# Side-chain replacements in a minibinder against an Adlercreutzia DUF559 protein

The target is a DUF559 domain-containing protein from Adlercreutzia. Its binding site combines an N-terminal helix, a nearby arginine-rich stretch and strand, and a C-terminal segment bearing several aromatic residues.

Target sequence: METEVAIAALTSRRRGGLGLPPARLNEPFALGEKGQRIAHQKSVVGDICWWDKGAVVEYDGRESHGSREAQIRDSRRRDALLAEGIDVTTITSSQFANVCEFSTLMGEVSQKAGKVFRGWRPGQIEKHMKLRQDVRSFHRDYPSRR

The binder has 65 residues and forms two helices joined by an acidic loop.

Starting binder sequence: MSRALRRLRRRFLRPLERFLKKLADDDDDDDDDADDELWRRFAAFLREYQRKRWEIEKEEERRRR

Backbone model:
């Protein structure tokens, strides 16, 4: 799912993506002293990163909240990044499935990453849905065991 | 996630990042045929990653009771 989010957001608009600026994937961010105190870690690893622009997108694939310990860890990581001046956007599976919500969230991220997003061009929604379908077909050829 | 799957994911992420940079750089209208070839290579890359992941999961299943 994280891969699907990255492809949908970062692929060019001509190919059906949202055309966000190029990003680094799973890139560590070194925390300062305050951030380390909050996160209990020296660094955090972002999912889709524009650290030089102060932005990161985190994918949360959990259908429910998960354990209390995991929720506390996730909150600490987000708070540590915010303390470092990083804008954190979290995307759930339902938000990704909702194309309108996804495009709204990614439009805000795109502006923080330095590129204005003006919404869908004529025909772009159809291209976007085809892109999603194509990427999903790659996963279906070799499904996870469960 | 198993150790083998983590290692595969690490090896996958840098090439994925490079593909996505090239796919983003294709906002220009000038070369649609080169874009089709890039997409075909990307699709093959994703299928290969999924195949390798499936093989690791299948091997790990065989090793359990």
């Amino acid at each position: 799912m994280e891969t699907e989010v990255a492809i949908a957001a970062l692929t060019s608009r001509r190919r059906g993506g949202l055309g966000l600026p190029p990003a680094r994937l799973n890139e560590p961010f070194a925390l300062g002293e305050k951030g380390q105190r909050i996160a209990h870690q020296k660094s955090v690893v972002g999912d889709i990163c524009w650290w030089d622009k102060g932005a990161v997108v985190e994918y949360d694939g959990r259908e429910s909240h998960g354990s209390r310990e995991a929720q506390i860890r996730d909150s600490r990581r987000r708070d540590a990044l915010l303390a470092e001046g990083i804008d954190v956007t979290t995307i759930t599976s339902s938000q990704f499935a909702n194309v309108c919500e996804f495009s709204t969230l990614m439009g805000e991220v795109s502006q923080k990453a330095g590129k204005v997003f003006r919404g869908w061009r004529p025909g772009q929604i159809e291209k976007h849905m085809k892109l999603r379908q194509d990427v999903r077909s790659f996963h279906r050829d070799y499904p996870s065991r469960r | 996630m198993s150790r083998a799957l983590r290692r595969l994911r690490r090896r996958f992420l840098r090439p994925l990042e490079r593909f996505l940079k090239k796919l983003a750089d294709d906002d220009d209208d000038d070369d649609d045929d080169a874009d089709d070839e890039l997409w075909r290579r990307f699709a093959a890359f994703l299928r290969e990653y999924q195949r390798k992941r499936w093989e690791i999961e299948k091997e790990e299943e065989r090793r359990r009771r």

All structures and binding outcomes described here are predicted by computation, and none is measured. Each mutant is made from the best design so far and compared with it.

## The helix faces and connecting loop

Replacing binder Leu20 with Ala and Asp26 with Ser is predicted to diminish binding greatly. Leu20, in the first helix, rests against target Ala6 and Ile7, while Asp26 in the loop only grazes the target. The mutant cannot be placed reliably. Alanine may leave a hydrophobic patch underfilled, although the two replacements are not tested separately.

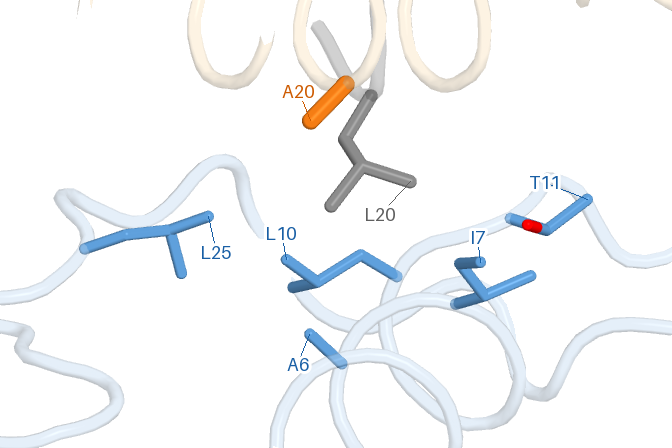
Binder Leu20 to Ala is shown with target Ala6, Ile7 and Leu10, with the old side chain gray, the new one orange and target residues blue. Throughout, dashed lines are the polar contacts of just the one model drawn; the discussion ignores those that don't recur across predictions.

The combination of Asp26 to Glu, Phe42 to His and Leu46 to Phe is far inferior by the score. In the starting design, Phe42 and Leu46 of the second helix both cover target Ile7, and Leu46 also meets target Phe138. No dependable complex emerges for the mutant. Histidine may be too polar for this patch, or phenylalanine too bulky at position 46.

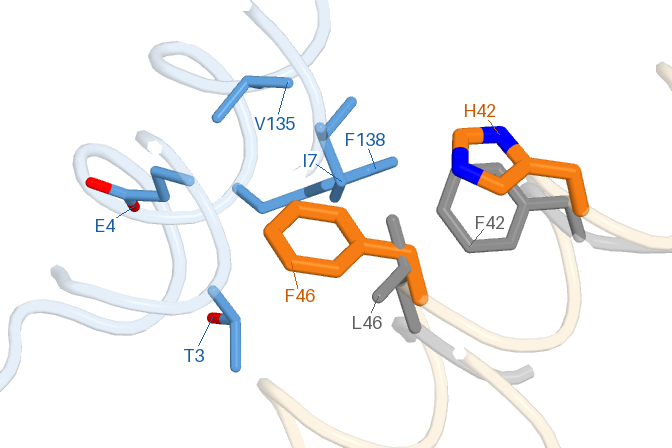
Binder Leu46 to Phe and Phe42 to His are shown near target Ile7, Val135 and Phe138.

With Asp28 to Glu in the loop and Asp36 to Glu in the second helix, the modelled interface improves, and both are carried forward. Asp28 only brushes target Arg14, and neither glutamate has a steady partner, so their own contacts do not explain the gain. Elsewhere, the backbones of binder Leu23 and Asp25 gain hydrogen bonds to target Arg15.

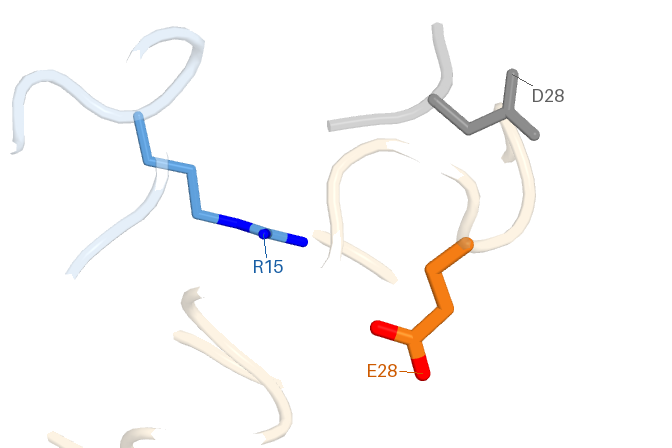
Binder Asp28 to Glu is shown near target Arg15, with the old binder laid onto the new pose.

A mutant carrying Leu13 to Gln, Leu20 to Arg and Asp35 to Pro gives a large predicted loss. Beforehand, Leu13 lies against target Leu25 and Asn26, Leu20 meets target Ile7, and Asp35 forms salt bridges with target Arg14 and Arg15. Afterwards, the binder's position is uncertain. Polar groups may spoil the first helix's hydrophobic face, and proline may distort the second helix.

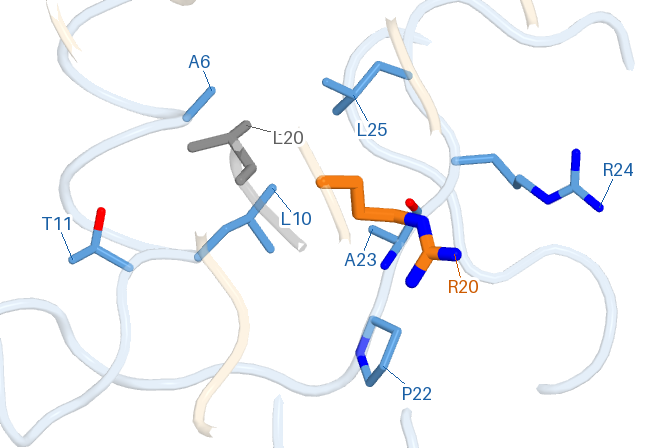
Binder Leu20 to Arg is shown among target Ala6, Leu10, Pro22 and Leu25.

## The aromatic patch and charged margins

Arg9 to Lys, Leu46 to Val and Gln50 to Phe are together predicted to boost binding, and all are retained. In the first helix, Lys9 keeps the salt bridge to target Glu2 but loses a hydrogen bond to target Asn26. Val46 still meets target Phe138. Further along the second helix, Phe50 gives up glutamine's hydrogen bond to target His139 but contacts target Phe138 as well as His139 and Tyr142. This broader aromatic packing plausibly contributes to the gain.

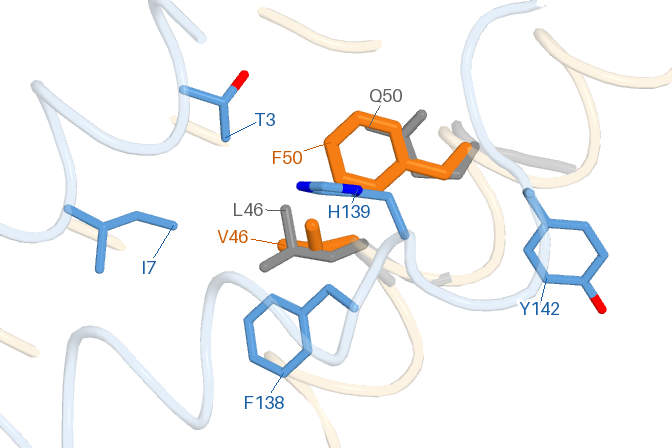
Binder Gln50 to Phe and Leu46 to Val are shown with target Phe138, His139 and Tyr142.

The modelled interface deteriorates sharply with Lys9 to Glu, Glu17 to Asp and Val46 to Lys. Lys9 and Glu17 of the first helix pair with target Glu2 and Arg24, respectively, and Val46 touches target Phe138. The mutant has no trustworthy arrangement to inspect. Repulsion between binder Glu9 and target Glu2 is one possible cause, and burial of the Lys46 charge is another.

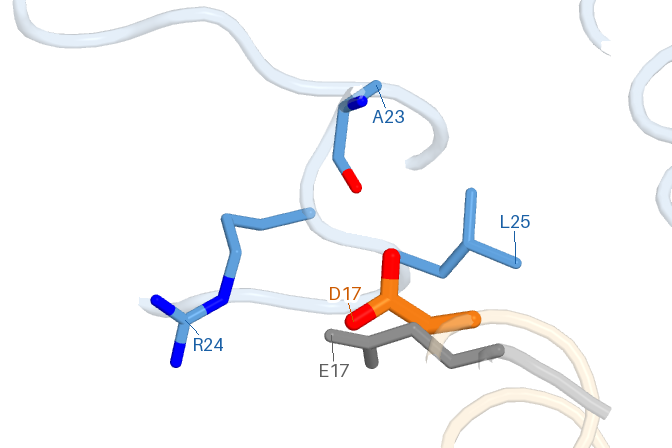
Binder Glu17 to Asp is shown beside target Ala23, Arg24 and Leu25.

## Around the target's arginine-rich stretch

The pair Ala24 to Ser and Asp35 to Asn is superior by the score and joins the best design so far. Loop residue 24 remains in marginal contact with target Leu10 and Ser12 and now also skims target Pro22. Asn35 leans on target Arg14 in place of aspartate's salt bridges to target Arg14 and Arg15. These contacts do not readily explain the gain, though new packing of binder Lys21 on target Pro22 and binder Asp25 on target Ser12 may help.

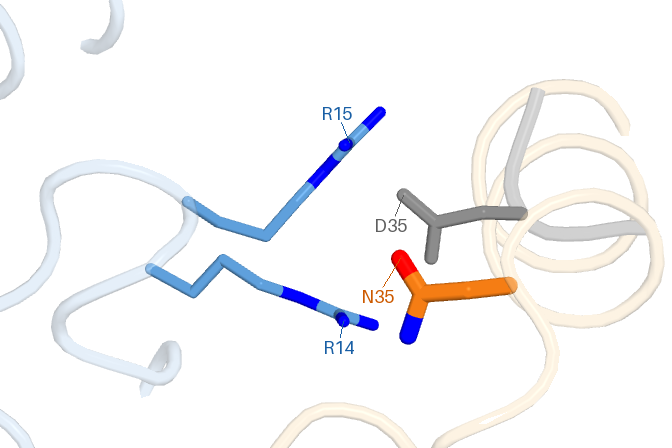
Binder Asp35 to Asn is shown with target Arg14 and Arg15.

Changing Leu23 to Arg and Lys58 to His is predicted to be very harmful. Leu23, at the end of the first helix, shares a backbone hydrogen bond with target Ser12, while Lys58 in the second helix lies near the like charge of target Arg145. The prediction finds no convincing placement for the mutant. An arginine at position 23 may be repelled by target Arg14 and Arg15.

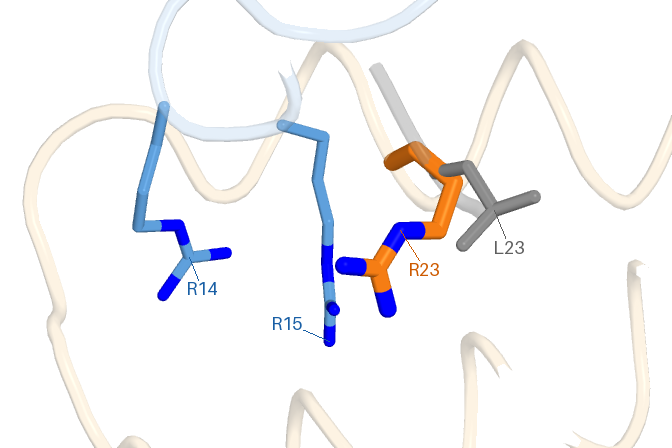
Binder Leu23 to Arg is shown near target Arg14 and Arg15.

Reverting Glu28 to Asp and Asn35 to Asp produces a predicted loss. The shorter Asp28 keeps a salt bridge to target Arg14 but lacks the packing and the hydrogen bond to target Ser12 that Glu28 has by now acquired. Asp35 regains its salt bridges to target Arg14 and Arg15. Reach and fit may therefore matter more here than additional charge pairing.

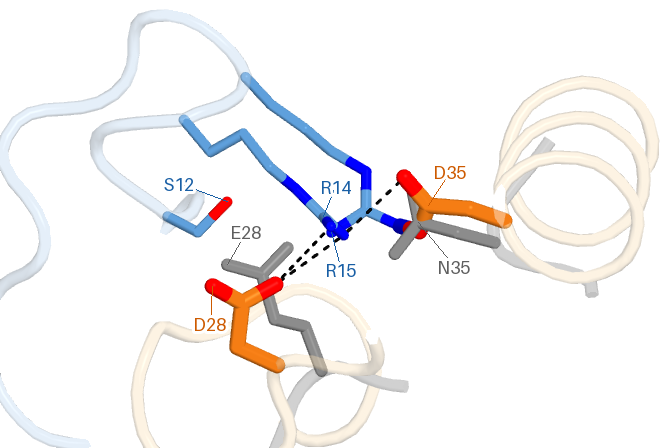
Binder Asn35 to Asp and Glu28 to Asp are shown with target Ser12, Arg14 and Arg15.

Leu23 to Asn with Trp39 to Gln is predicted to diminish binding severely. From the second helix, Trp39 spans target Arg15, Leu131 and Phe138, whereas glutamine reaches only the arginine. Residue 23 switches its backbone hydrogen bond from target Ser12 to Arg15, and binder Leu20 loses target Ala6 and Ile7. The large indole ring probably helps link the two parts of the site, but either replacement could be responsible.

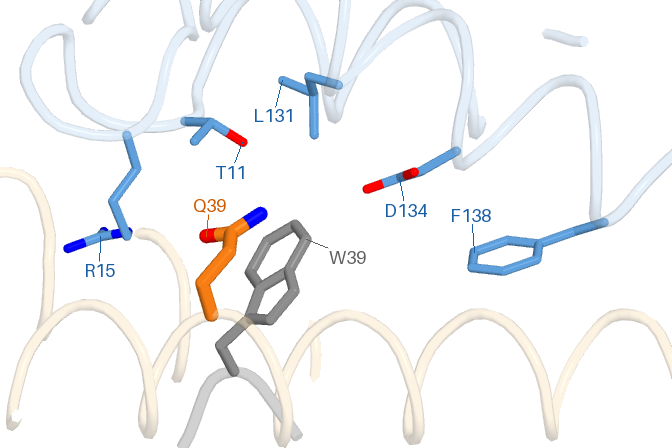
Binder Trp39 to Gln is shown among target Arg15, Leu131 and Phe138.

## The target's strand and C-terminal segment

Glu17 to Ala, Asp30 to Val and Glu37 to Arg bring a predicted gain and are carried forward. Ala17 still touches target Leu25, but gives up the hydrogen bond to its backbone and the salt bridge to target Arg24. Loop residue 30 stays at the fringe of target Arg14, and residue 37 in the second helix has no stable partner before or after. The contacts leave the gain unexplained, although they suggest that this salt bridge is dispensable.

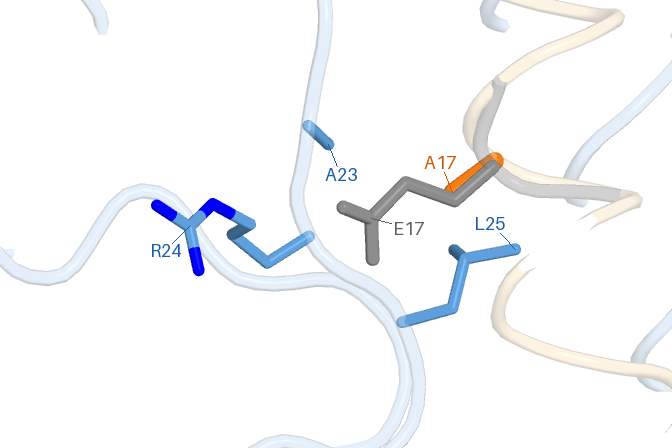
Binder Glu17 to Ala is shown beside target Ala23, Arg24 and Leu25.

The modelled interface is about as good after Phe50 to Tyr and Glu57 to Asp, and the pair is not adopted. Tyr50 loses target Thr3 but preserves the contacts with target Phe138, His139 and Tyr142, suggesting that either ring suits the patch. Later in the second helix, Asp57 still touches target Arg145 but lacks glutamate's hydrogen bonds to target Ser144 and the Arg145 backbone.

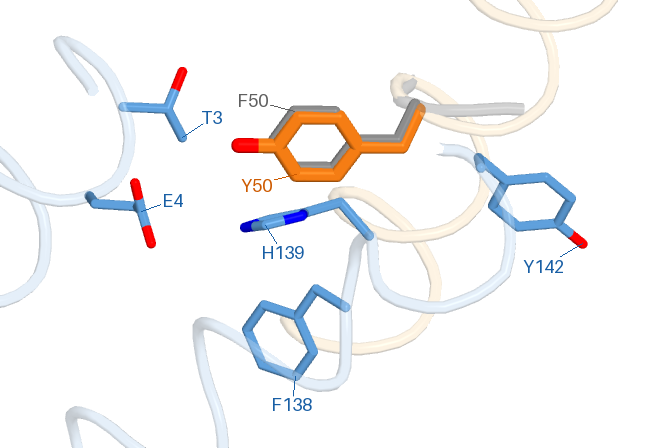
Binder Phe50 to Tyr is shown with target Thr3, Phe138, His139 and Tyr142.

Phe12 to Leu and Glu61 to Asp are predicted to be harmless but offer no clear benefit, so the best design so far stands. In the first helix, Leu12 loses phenylalanine's contact with target Thr3. Near the binder's C terminus, Asp61 keeps the salt bridge to target Arg145 and adds one to target Arg146. The effects may cancel, or both may be small.

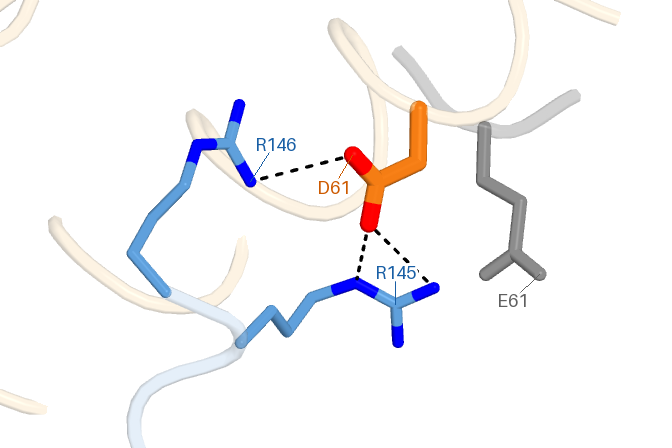
Binder Glu61 to Asp is shown near target Arg145 and Arg146.

A mutant combining Phe50 to Met, Trp54 to Leu and Glu57 to Arg is markedly inferior by the score. Of the contacts made by Phe50, methionine retains only target His139. A helical turn away, Leu54 loses tryptophan's hold on target Tyr142 and Pro143. Arg57 no longer engages target Ser144 or Arg145, perhaps because like charges repel. Grip on the whole C-terminal segment appears to loosen, with no single replacement isolated as the cause.

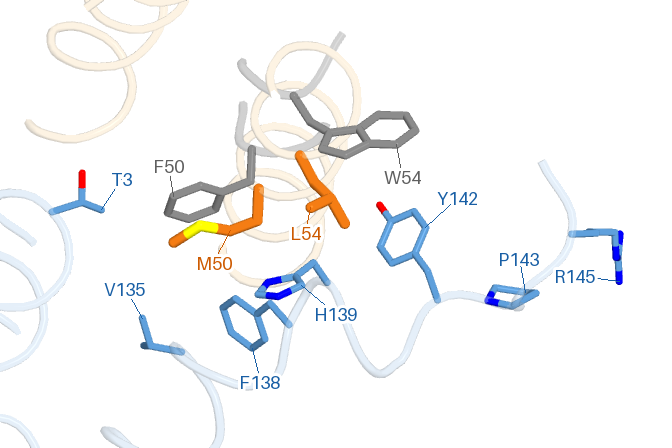
Binder Phe50 to Met and Trp54 to Leu are shown with target Phe138, His139, Tyr142 and Pro143.

The modelled interface deteriorates with Asp29 to Gly and Lys58 to Gln. Gly29 loses a faint contact with target Arg14, and Gln58 lacks the packing that lysine now makes against target Arg145. Binder Glu28 also loses its hydrogen bond to target Ser12 and its packing, so glycine may make the loop too flexible.

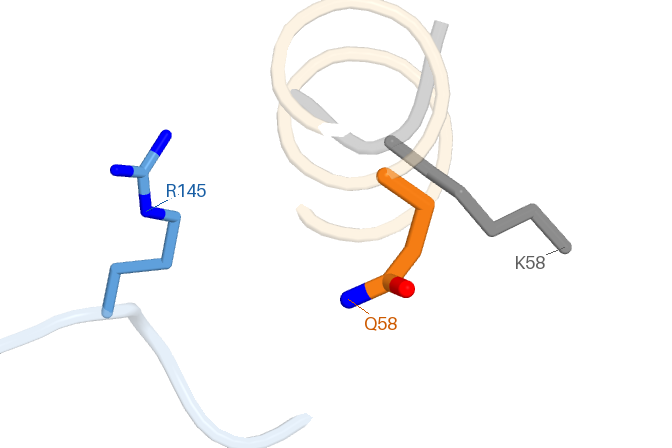
Binder Lys58 to Gln is shown beside target Arg145.

Phe12 to Trp together with Arg47 to Asn causes a large predicted loss. Trp12 fails to keep the contact with target Thr3. In the second helix, Asn47 touches target Phe138 as arginine does, adds a hydrogen bond to its backbone and reaches target Tyr142. Because the Leu12 mutant tolerates losing target Thr3, these contacts explain little. The binder may instead shift, as its Leu20, Lys21 and Asp25 all lose packing.

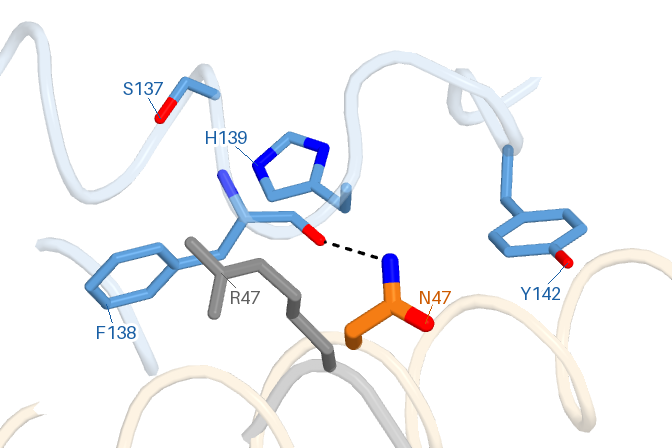
Binder Arg47 to Asn is shown with target Ser137, Phe138 and Tyr142.

## The interface as a whole

The overall best design is far superior to the start by the score, and its interface is predicted with confidence. It carries Arg9 to Lys, Glu17 to Ala, Ala24 to Ser, Asp28 to Glu, Asp30 to Val, Asp35 to Asn, Asp36 to Glu, Glu37 to Arg, Leu46 to Val and Gln50 to Phe.

Final binder sequence: MSRALRRLKRRFLRPLARFLKKLSDDDEDVDDDANERLWRRFAAFVREYFRKRWEIEKEEERRRR

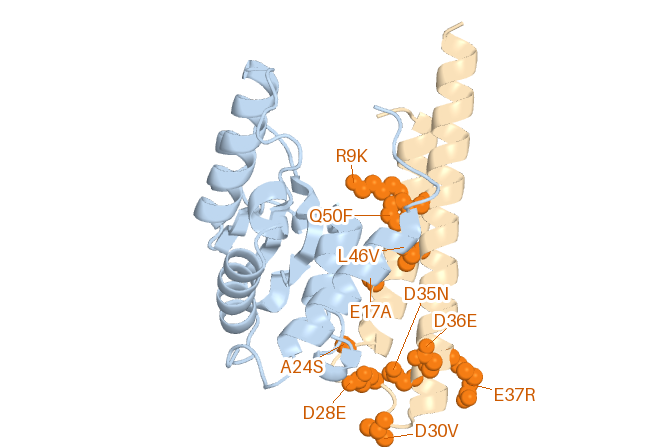
The final complex is shown with the target pale blue, the binder pale orange and side chains that differ from the start as orange spheres.

Since every mutant combines replacements, preferences at single positions are inferences. The predictions favor a hydrophobic binder face, with Leu13 on target Leu25, Leu20 and Phe42 around target Ile7, and valine or leucine at position 46 against target Phe138. They also favor aromatic rings along the second helix: Trp39 between target Arg15, Leu131 and Phe138, phenylalanine or tyrosine at position 50 on the aromatic patch, and Trp54 on target Tyr142 and Pro143.

At the margins, the favored binder has a positive residue at position 9 facing target Glu2, Glu28 reaching target Ser12, and neutral Asn35 beside target Arg14 and Arg15. It keeps Leu23 and Arg47, and surrounds target Arg145 with Lys58 and acidic residues at positions 57 and 61. The predictions argue against polar or charged groups on the hydrophobic face, a small side chain at position 20, and removal of the second helix's rings. Tryptophan at position 12, glycine at 29, proline at 35 and phenylalanine at 46 also appear only in disfavored mutants.